# Redesigning a minibinder for a cupin domain protein

The surface this binder covers is a set of strands and neighboring loops on a cupin domain protein from Pseudomonadota. It mixes charged side chains and histidines with proline, leucines and several glycines. The binder has 65 residues and meets this surface with an N-terminal loop and three helices.

Target sequence: MPFIDLDEVCEEFVTPKHSTAFGRLVTGEQVELGVLRYKKGEGAEPHQHPHEQIFLVLSGVVRATLGGEVRDLHKGQVMHVPPNLLHGIRILEDAEVISAKGIVDGVGHRI

Starting binder: QRRRFRPAREVARELLEQTGSAEAAIRWFEEWMAGAPKEGPDAEEFRRRYLEVVRAILELAGLLQ

The predicted pose of the binder on its target:
């Protein structure tokens, strides 16, 4: 199906082992797009994966810790996670994000 | 909705591998924990988690029995 309406995609906990991210995934062959929501105080513990990831904040405030640096990301700001780089996030205000993540061995966000 | 925590020794190992020392690993984790809730039902859970991960870092680094 080359055309997808996100309103027709069921929400799920997309990476339950590492985070409380909840939202919709569109899975391609080499890349996966997530439209994800987090509540204040939630996030993802420090972790790493072979998947390259680009994480865009649409609303709210996300504190990103990546490679020993910390930044508070607001609307329109982006975190680029190279493969295998340790990172974590803490949600400071209820947030919606877009997460583009590579697919490795047939798996994107669902690790 | 429940918070999901990985085994603390897995987190500690990854921190030590990426940072190279117990001190750097703890500092990394403290920076990440700084945004955790200070009050409410989750705050105590995060305080316990901090101690659990820090203890694991020290144990893996050979600095705690």
């Amino acid at each position: 199906m080359p055309f997808i309406d996100l309103d027709e995609v069921c929400e799920e906990f997309v990476t339950p082992k590492h985070s409380t991210a909840f939202g919709r995934l569109v899975t391609g062959e080499q890349v996966e797009l997530g439209v994800l929501r987090y509540k204040k105080g939630e996030g993802a513990e420090p972790h790493q994966h072979p998947h390259e990831q680009i994480f865009l904040v649409l609303s709210g405030v996300v504190r990103a810790t990546l490679g020993g640096e910390v930044r508070d990301l607001h609307k329109g700001q982006v975190m680029h996670v190279p493969p295998n780089l340790l990172h974590g996030i803490r949600i400071l205000e209820d947030a919606e994000v877009i997460s583009a993540k590579g697919i490795v061995d047939g798996v994107g966000h669902r690790i | 909705q429940r918070r999901r925590f990985r085994p603390a020794r897995e987190v500690a190992r990854e921190l030590l591998e990426q940072t190279g020392s117990a001190e750097a690993a703890i500092r990394w984790f403290e920076e990440w924990m700084a945004g955790a809730p200070k009050e409410g039902p989750d705050a105590e859970e995060f305080r316990r988690r901090y101690l659990e991960v820090v203890r694991a870092i020290l144990e893996l680094a050979g600095l705690l029995q």

All structures and binding changes here come from computer prediction, with nothing measured in the lab.

At the outset, binder Trp28 and Trp32 lie around target Pro46, and binder Leu15 and Gln18 meet target Leu86. Binder Phe46 rests on target Arg90, while binder Arg49 forms a salt bridge with target Glu45. Each trial mutates the binder and is compared with the best version so far, the working design.

## Trial 1: Gln1→Asn + Leu15→Ile + Glu31→Gln

How should this variant rank against the starting binder?

Result: About level in predicted binding, so the mutations are dropped. In the loop, Asn1 loses the contact Gln1 made with target Phe13. In helix 1, Ile15 keeps target Leu86 and adds target Pro46, while Gln31 in helix 2 settles against target Val70. These small gains and losses may cancel.

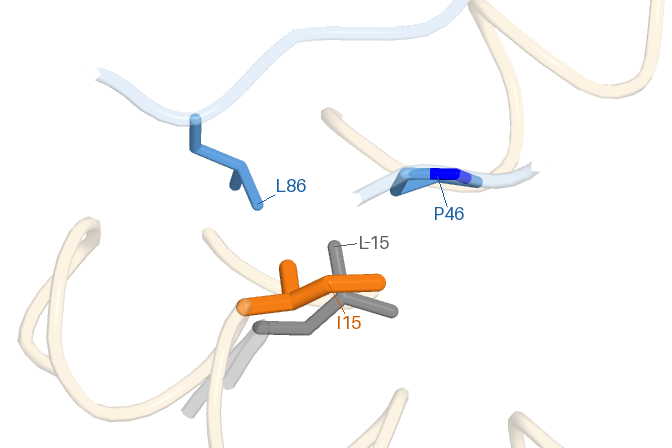
Leu15→Ile beside target Pro46 and Leu86, with the old side chain gray, the new one orange and target residues blue. Only one of the repeated predictions is pictured each time, with dashes for its possible hydrogen bonds; the text follows the consensus of the predictions, so the two can differ.

## Trial 2: Phe29→His

Is the binder improved by Phe29→His?

Result: It appears not; predicted binding worsens. Phe29, in helix 2, lies against target Pro46. The histidine variant has no reliable placement, so its contacts are unknown. A smaller, more polar ring may be a poorer partner for the nonpolar proline.

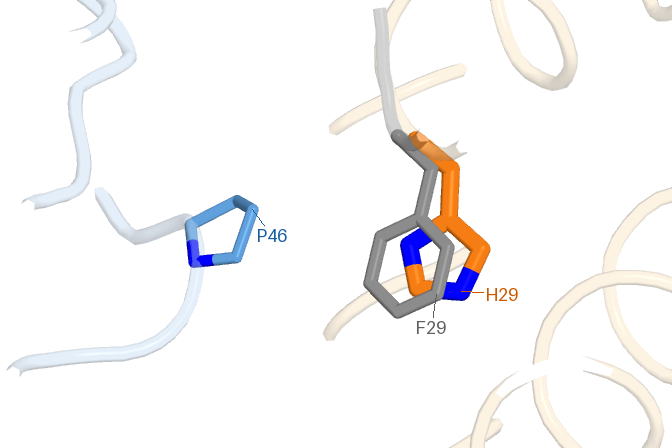
Phe29→His with target Pro46.

## Trial 3: Glu14→Leu

Glu14→Leu: good idea or bad idea for binding?

Result: Neither, really; modelled binding holds steady, and Glu14 stays. This helix 1 glutamate only grazes the target, whereas leucine presses against target His47, Gln48 and Leu86. However, binder Gln18 loses its hydrogen bonds to the backbone of target Asn84 and Leu86, perhaps offsetting the added contact.

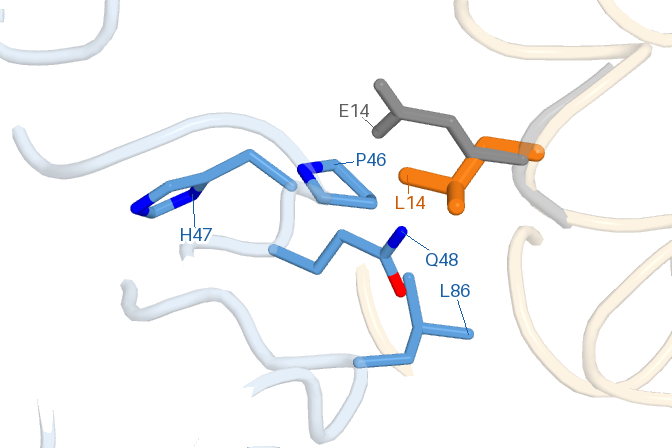
Glu14→Leu with target Pro46, His47, Gln48 and Leu86.

## Trial 4: Phe46→Glu

Claim: the Phe46→Glu variant is a better binder. Agree or disagree?

Result: Agree; it is predicted to bind far better and becomes the working design. In helix 3, a ring resting on target Arg90 gives way to a carboxylate that forms a salt bridge with it. Pairing with that positive charge is the likely reason. Elsewhere, binder Glu14 gains contact with target Gln48, and the N-terminal loop exchanges some of its contacts.

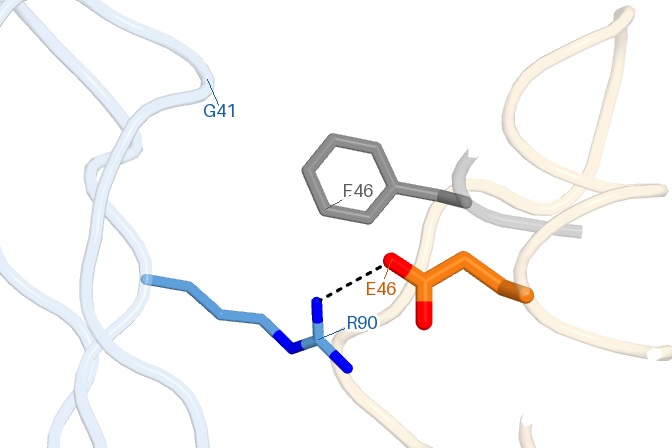
Phe46→Glu with target Gly41 and Arg90.

## Trial 5: Arg4→Val

Does Arg4→Val make the binder stick better to the target?

Result: No, predicted binding stays roughly where it was, and the working design stands. Arg4, in the loop, hydrogen-bonds to the backbone of target Pro16 and Ser19. Valine cannot make those side-chain bonds and instead leans on target His18 and Ser19, while binder Phe5 regains target Glu45. The arginine's bonds appear replaceable.

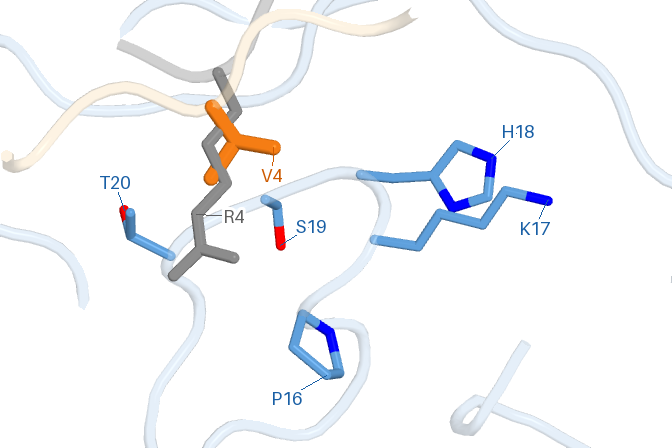
Arg4→Val beside the target stretch from Pro16 to Thr20.

## Trial 6: Glu14→Gln + Glu31→Asp + Trp32→Phe

Where should this variant rank against the working design?

Result: Below it in predicted binding. Gln14 loosens the contact with target Gln48, and Asp31 moves against target Val70. In helix 2, Phe32 covers much the same patch as tryptophan, including target Pro46 and Gly88 through Arg90, but loses the backbone hydrogen bond to target Arg90. The smaller ring may fit less well, though any of the mutations could be responsible.

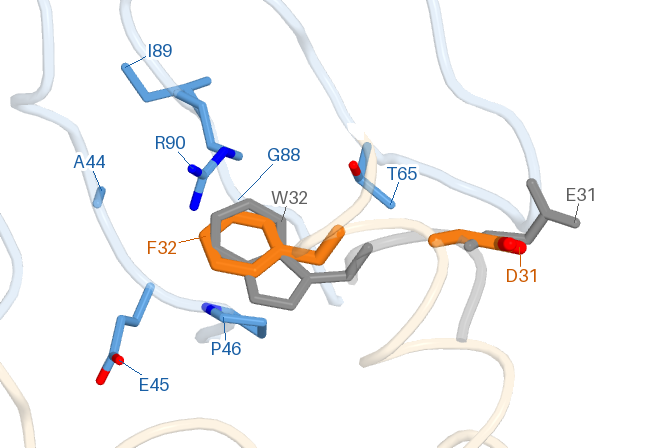
Trp32→Phe and Glu31→Asp, with target residues including Pro46, Thr65 and Arg90.

## Trial 7: Arg2→Gln + Arg6→Lys

Does this pair of loop mutations improve the binder?

Result: Apparently not; predicted binding is far worse. Gln2 loses the contact Arg2 made with target Glu42. Arg6 lay on target His47 and hydrogen-bonded to target Glu45 and Pro46, whereas Lys6 shifts to target Lys17 and His18. Keeping a positive charge at position 6 does not preserve the loop's arrangement here, although the two mutations cannot be separated.

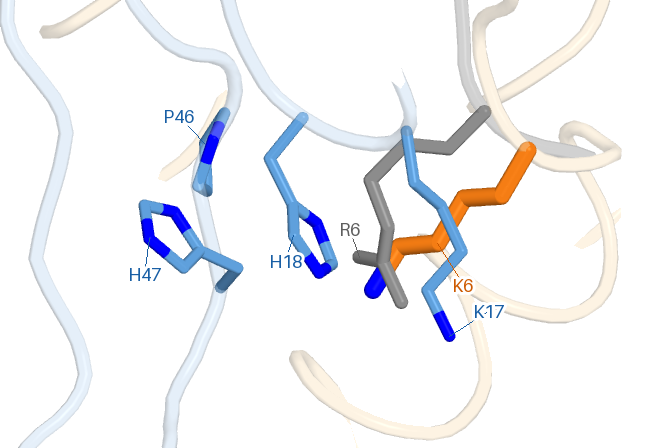
Arg6→Lys with target Lys17, His18, Pro46 and His47, the old binder overlaid on the new pose.

## Trial 8: Glu14→Val

Is Glu14→Val a good idea or a bad one?

Result: A bad one, by prediction; binding drops. Valine touches target His47 in place of Gln48. Binder Arg6 loses target His47 and its bond to target Glu45, and binder Gln18 loses its bond to target Asn84. Since leucine was tolerated in an earlier design, lost charge alone is an unconvincing explanation. Valine's short, branched shape, less suited to a helix, may matter more.

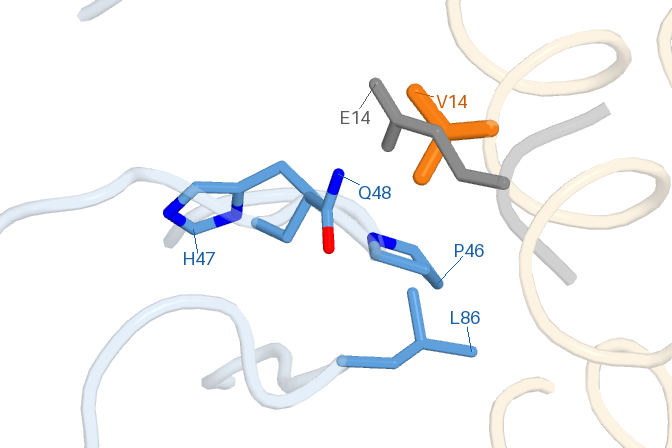
Glu14→Val with target Pro46, His47, Gln48 and Leu86.

## Trial 9: Arg6→Asp + Leu15→Ala + Ala36→Tyr

Claim: this variant outdoes the working design. Agree or disagree?

Result: Disagree; it is expected to bind far worse, and no dependable pose emerges. Asp6 reverses a charge beside target Glu45, and Ala15 removes most of the side chain that met target Leu86. Tyr36 adds bulk to a binder loop that just brushes target Arg90. Each is a plausible cause, but none is isolated.

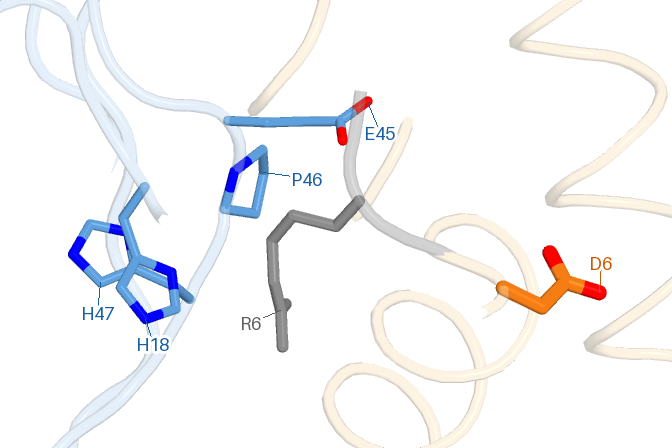
Arg6→Asp with target His18, Glu45, Pro46 and His47, the variant overlaid on the earlier design's pose.

## Trial 10: Arg4→Val + Gln18→Glu + Glu31→Thr

Would these mutations help the binder hold the target?

Result: Yes, predicted binding improves, and all three enter the working design. Val4 again lies on target His18 and Ser19. Glu18 stays against target Leu86 but, in this model, lacks glutamine's hydrogen bonds to target Gln48, Asn84 and Leu86. Thr31, like the glutamate before it, hardly reaches the target.

The contacts do not explain the gain. Arg4→Val was neutral alone, which points toward the other mutations or the combination.

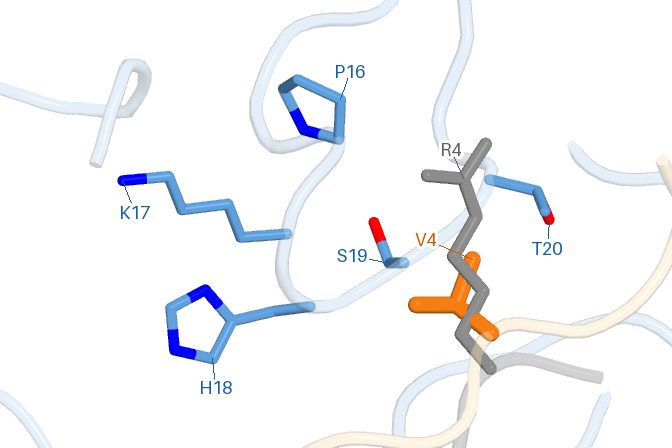
Arg4→Val near target Pro16, Lys17, His18, Ser19 and Thr20.

## Trial 11: Ala36→Pro

How should Ala36→Pro rank against the working design?

Result: Lower, according to the prediction. Ala36 sits in the loop after helix 2, skimming target Arg90, and proline makes no lasting target contact. Nearby, binder Trp32 trades its backbone hydrogen bond to target Arg90 for a bond to the backbone of target Ala44. Proline restricts backbone geometry, so it may act indirectly by shifting the end of the helix.

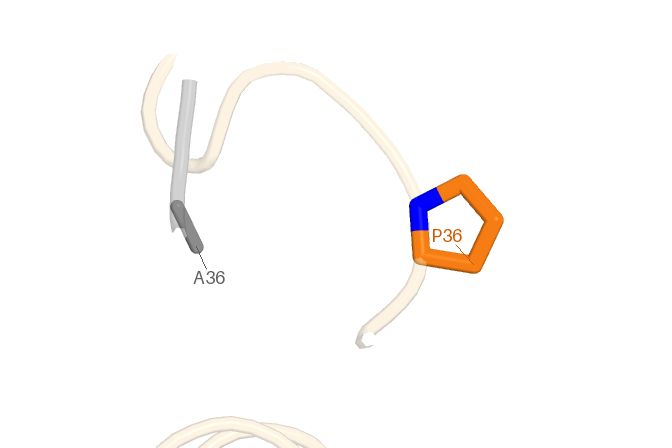
Ala36→Pro, the old binder overlaid on the new pose, with no target residue close enough to draw.

## Trial 12: Trp32→Asp

Is the binder improved by Trp32→Asp?

Result: It seems not; modelled binding weakens. Aspartate forms a salt bridge with target Arg90 and keeps the backbone hydrogen bond to it. But tryptophan's broad coverage of target Glu45, Pro46, Thr65, Gly88 and Ile89 disappears, and binder Trp28 loses target His87. A charge pair apparently cannot replace a large ring here, even though it served well at binder position 46.

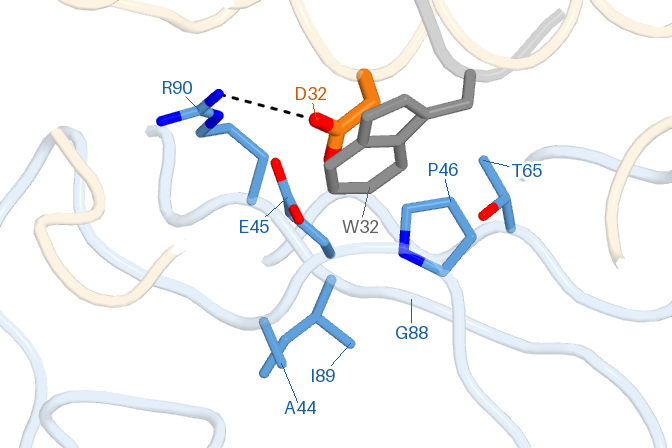
Trp32→Asp with target Ala44 through Pro46, Thr65, and Gly88 through Arg90.

## Trial 13: Glu17→Asp + Phe29→Met + Ala36→Asp

Are these mutations a good idea or a bad idea?

Result: A bad idea in the model; binding falls sharply, and the binder cannot be placed with confidence. Asp17 shortens a helix 1 side chain near target Gln48, Met29 removes the ring on target Pro46, and Asp36 adds charge near target Arg90. Losing Phe29 would fit the histidine result, but the other mutations may contribute.

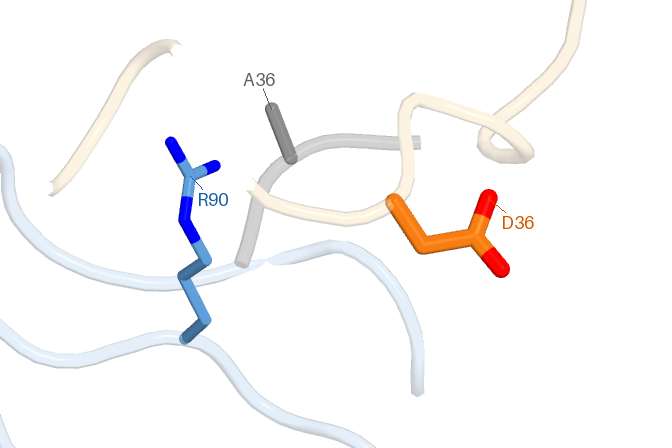
Ala36→Asp with target Arg90, the variant overlaid on the earlier design's pose.

## Trial 14: Arg3→Phe + Pro7→Ala

Claim: this pair makes a better binder. Agree or disagree?

Result: Agree; predicted binding is better, and both mutations are carried forward. Arg3 held a positive charge close to target Arg90. Phe3 instead lies across target Gly43, Ala44 and Arg90, where the small residues leave room for a ring. Binder Arg2 now pairs backbone to backbone with target Gly43, though its own charge approaches target Arg90.

Position 7 makes no stable contact before or after. Phe3 is therefore the more visible explanation, but removing proline could also help the loop settle.

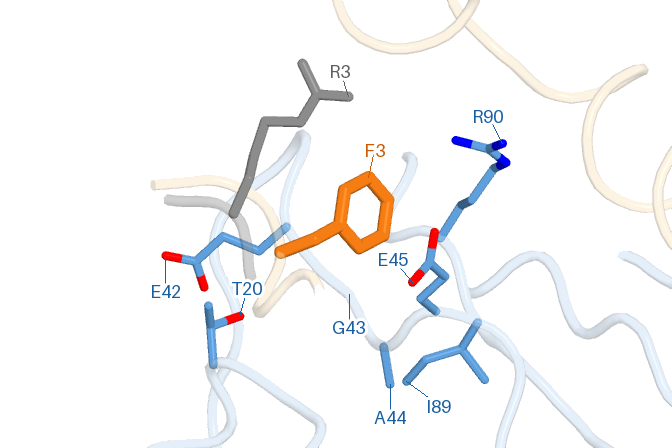
Arg3→Phe with target Thr20, Glu42 through Glu45, Ile89 and Arg90.

## Trial 15: Arg2→Met + Glu14→Thr

Do these mutations make the binder stick better?

Result: No, they are predicted to make binding much worse. Met2 leaves target Gly41 and Gly43 for target Phe13, and binder Phe3 abandons its patch for target Thr20. Thr14 loses the hydrogen bond Glu14 makes to the backbone of target Gln48. Any benefit from removing a charge near target Arg90 seems outweighed by the displaced loop, the change in helix 1, or both.

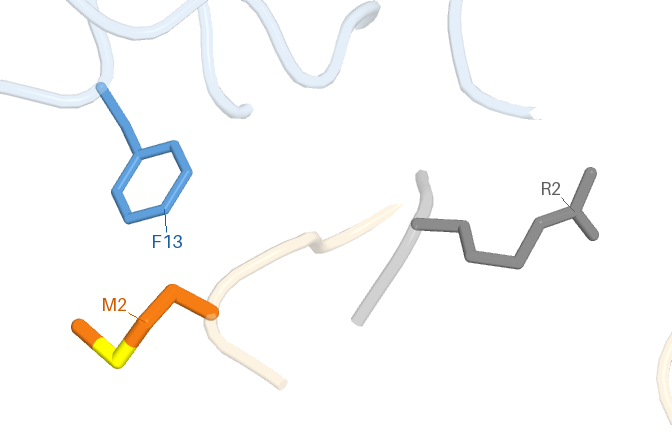
Arg2→Met with target Phe13, the old binder overlaid on the new pose.

## Trial 16: Glu18→Arg + Ala36→Asn

Where does this variant belong relative to the working design?

Result: Far below it in computed binding. Glu18 hydrogen-bonds to the backbone of target Leu86 in the current model, and Arg18 exchanges that bond for one to target Gln48. Binder Glu14 loses its hold on that same glutamine, and binder Arg6 loses target His47. Asn36 remains marginal to the interface. The long arginine may disturb its neighbors, but Asn36 cannot be excluded.

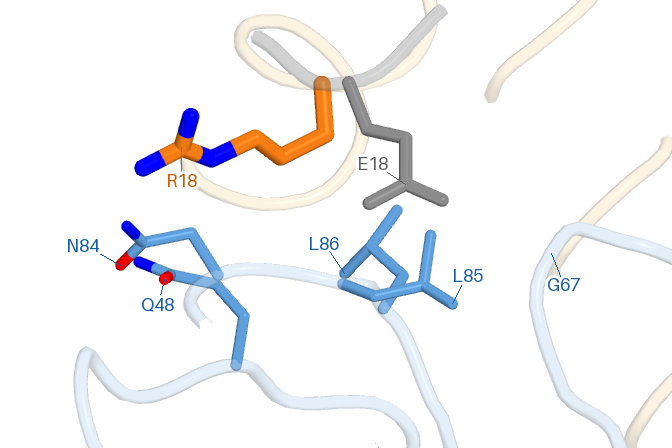
Glu18→Arg with target Gln48, Gly67, Asn84, Leu85 and Leu86.

## Trial 17: Glu14→Phe + Trp28→Leu

Is the binder improved by this pair?

Result: It appears not; predicted binding is far worse, with no trustworthy pose. In helix 2, Trp28 spans target Pro46, Thr65, Gly68, Leu86 and His87, an area leucine is probably too small to cover. Phe14 also removes the carboxylate beside target Gln48, so the loss cannot be assigned to Trp28→Leu alone.

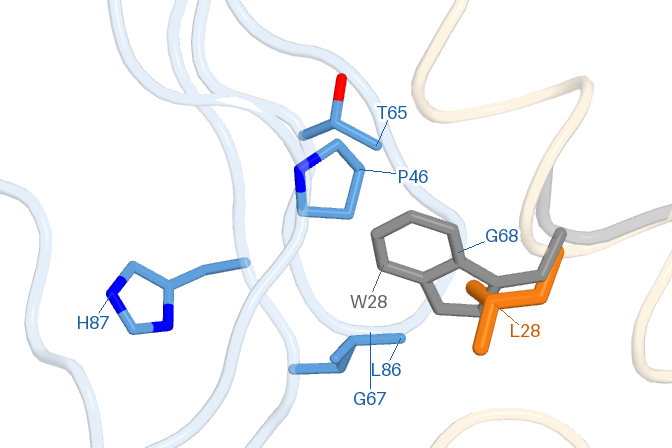
Trp28→Leu with target residues including Pro46, Thr65, Leu86 and His87, the variant overlaid on the earlier design's pose.

## Trial 18: Gly35→Phe

Gly35→Phe: good idea or bad idea?

Result: Bad idea, as modelled; binding drops. Gly35, at the end of helix 2, scarcely meets target Arg63 and Arg90. Phenylalanine gains contact with target Arg63, but binder Phe3 loses target Arg90, binder Trp32 loses target Ile89, and binder Glu18 loses its bond to target Leu86. The added bulk may nudge established contacts out of place.

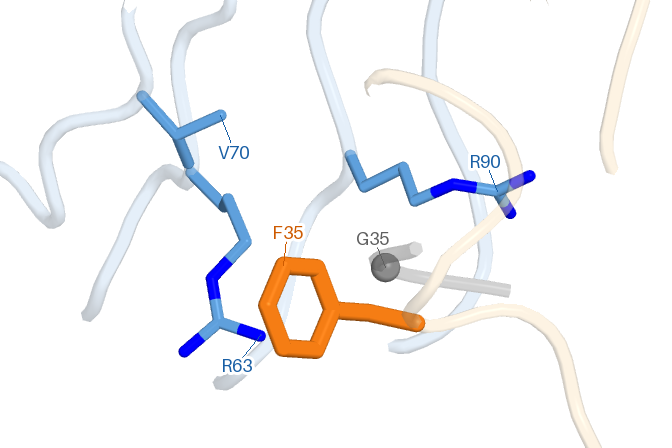
Gly35→Phe with target Arg63, Val70 and Arg90.

## What this target wants from a binder

The best design comes from trial 14 and is predicted to bind far better than the start, with a confidently modelled interface. It carries Arg3→Phe + Arg4→Val + Pro7→Ala + Gln18→Glu + Glu31→Thr + Phe46→Glu.

Final binder: QRFVFRAAREVARELLEETGSAEAAIRWFETWMAGAPKEGPDAEEERRRYLEVVRAILELAGLLQ

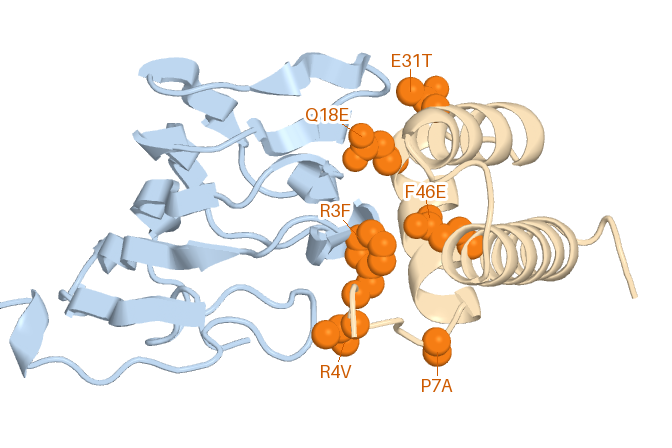
The final complex, with the target pale blue, the binder pale orange and side chains that differ from the start as orange spheres.

The predictions favor large aromatic side chains around target Pro46, supplied by binder Trp28, Phe29 and Trp32. Single mutations support positions 29 and 32, while the case for Trp28 rests on its contacts and a paired change. Beside this patch they favor complementary charges. Binder Glu46 facing target Arg90 is the clearest gain, and binder Arg49 pairs with target Glu45, though it is never varied.

In helix 1, the favored design places nonpolar Leu15 on target Leu86, with Glu14 and Glu18 hydrogen-bonding to the backbone of target Gln48 and Leu86. In the binder's loop, it lays Phe3 over target Gly43 and Ala44 and keeps Arg2 and Arg6, although these positions are tested only in combinations. Position 4 accepts arginine or valine.

The predictions advise against histidine at binder position 29, aspartate at 32, valine at 14, phenylalanine at 35 and proline at 36. On this surface, a new contact is often a poor bargain when it displaces those already holding the binder in place.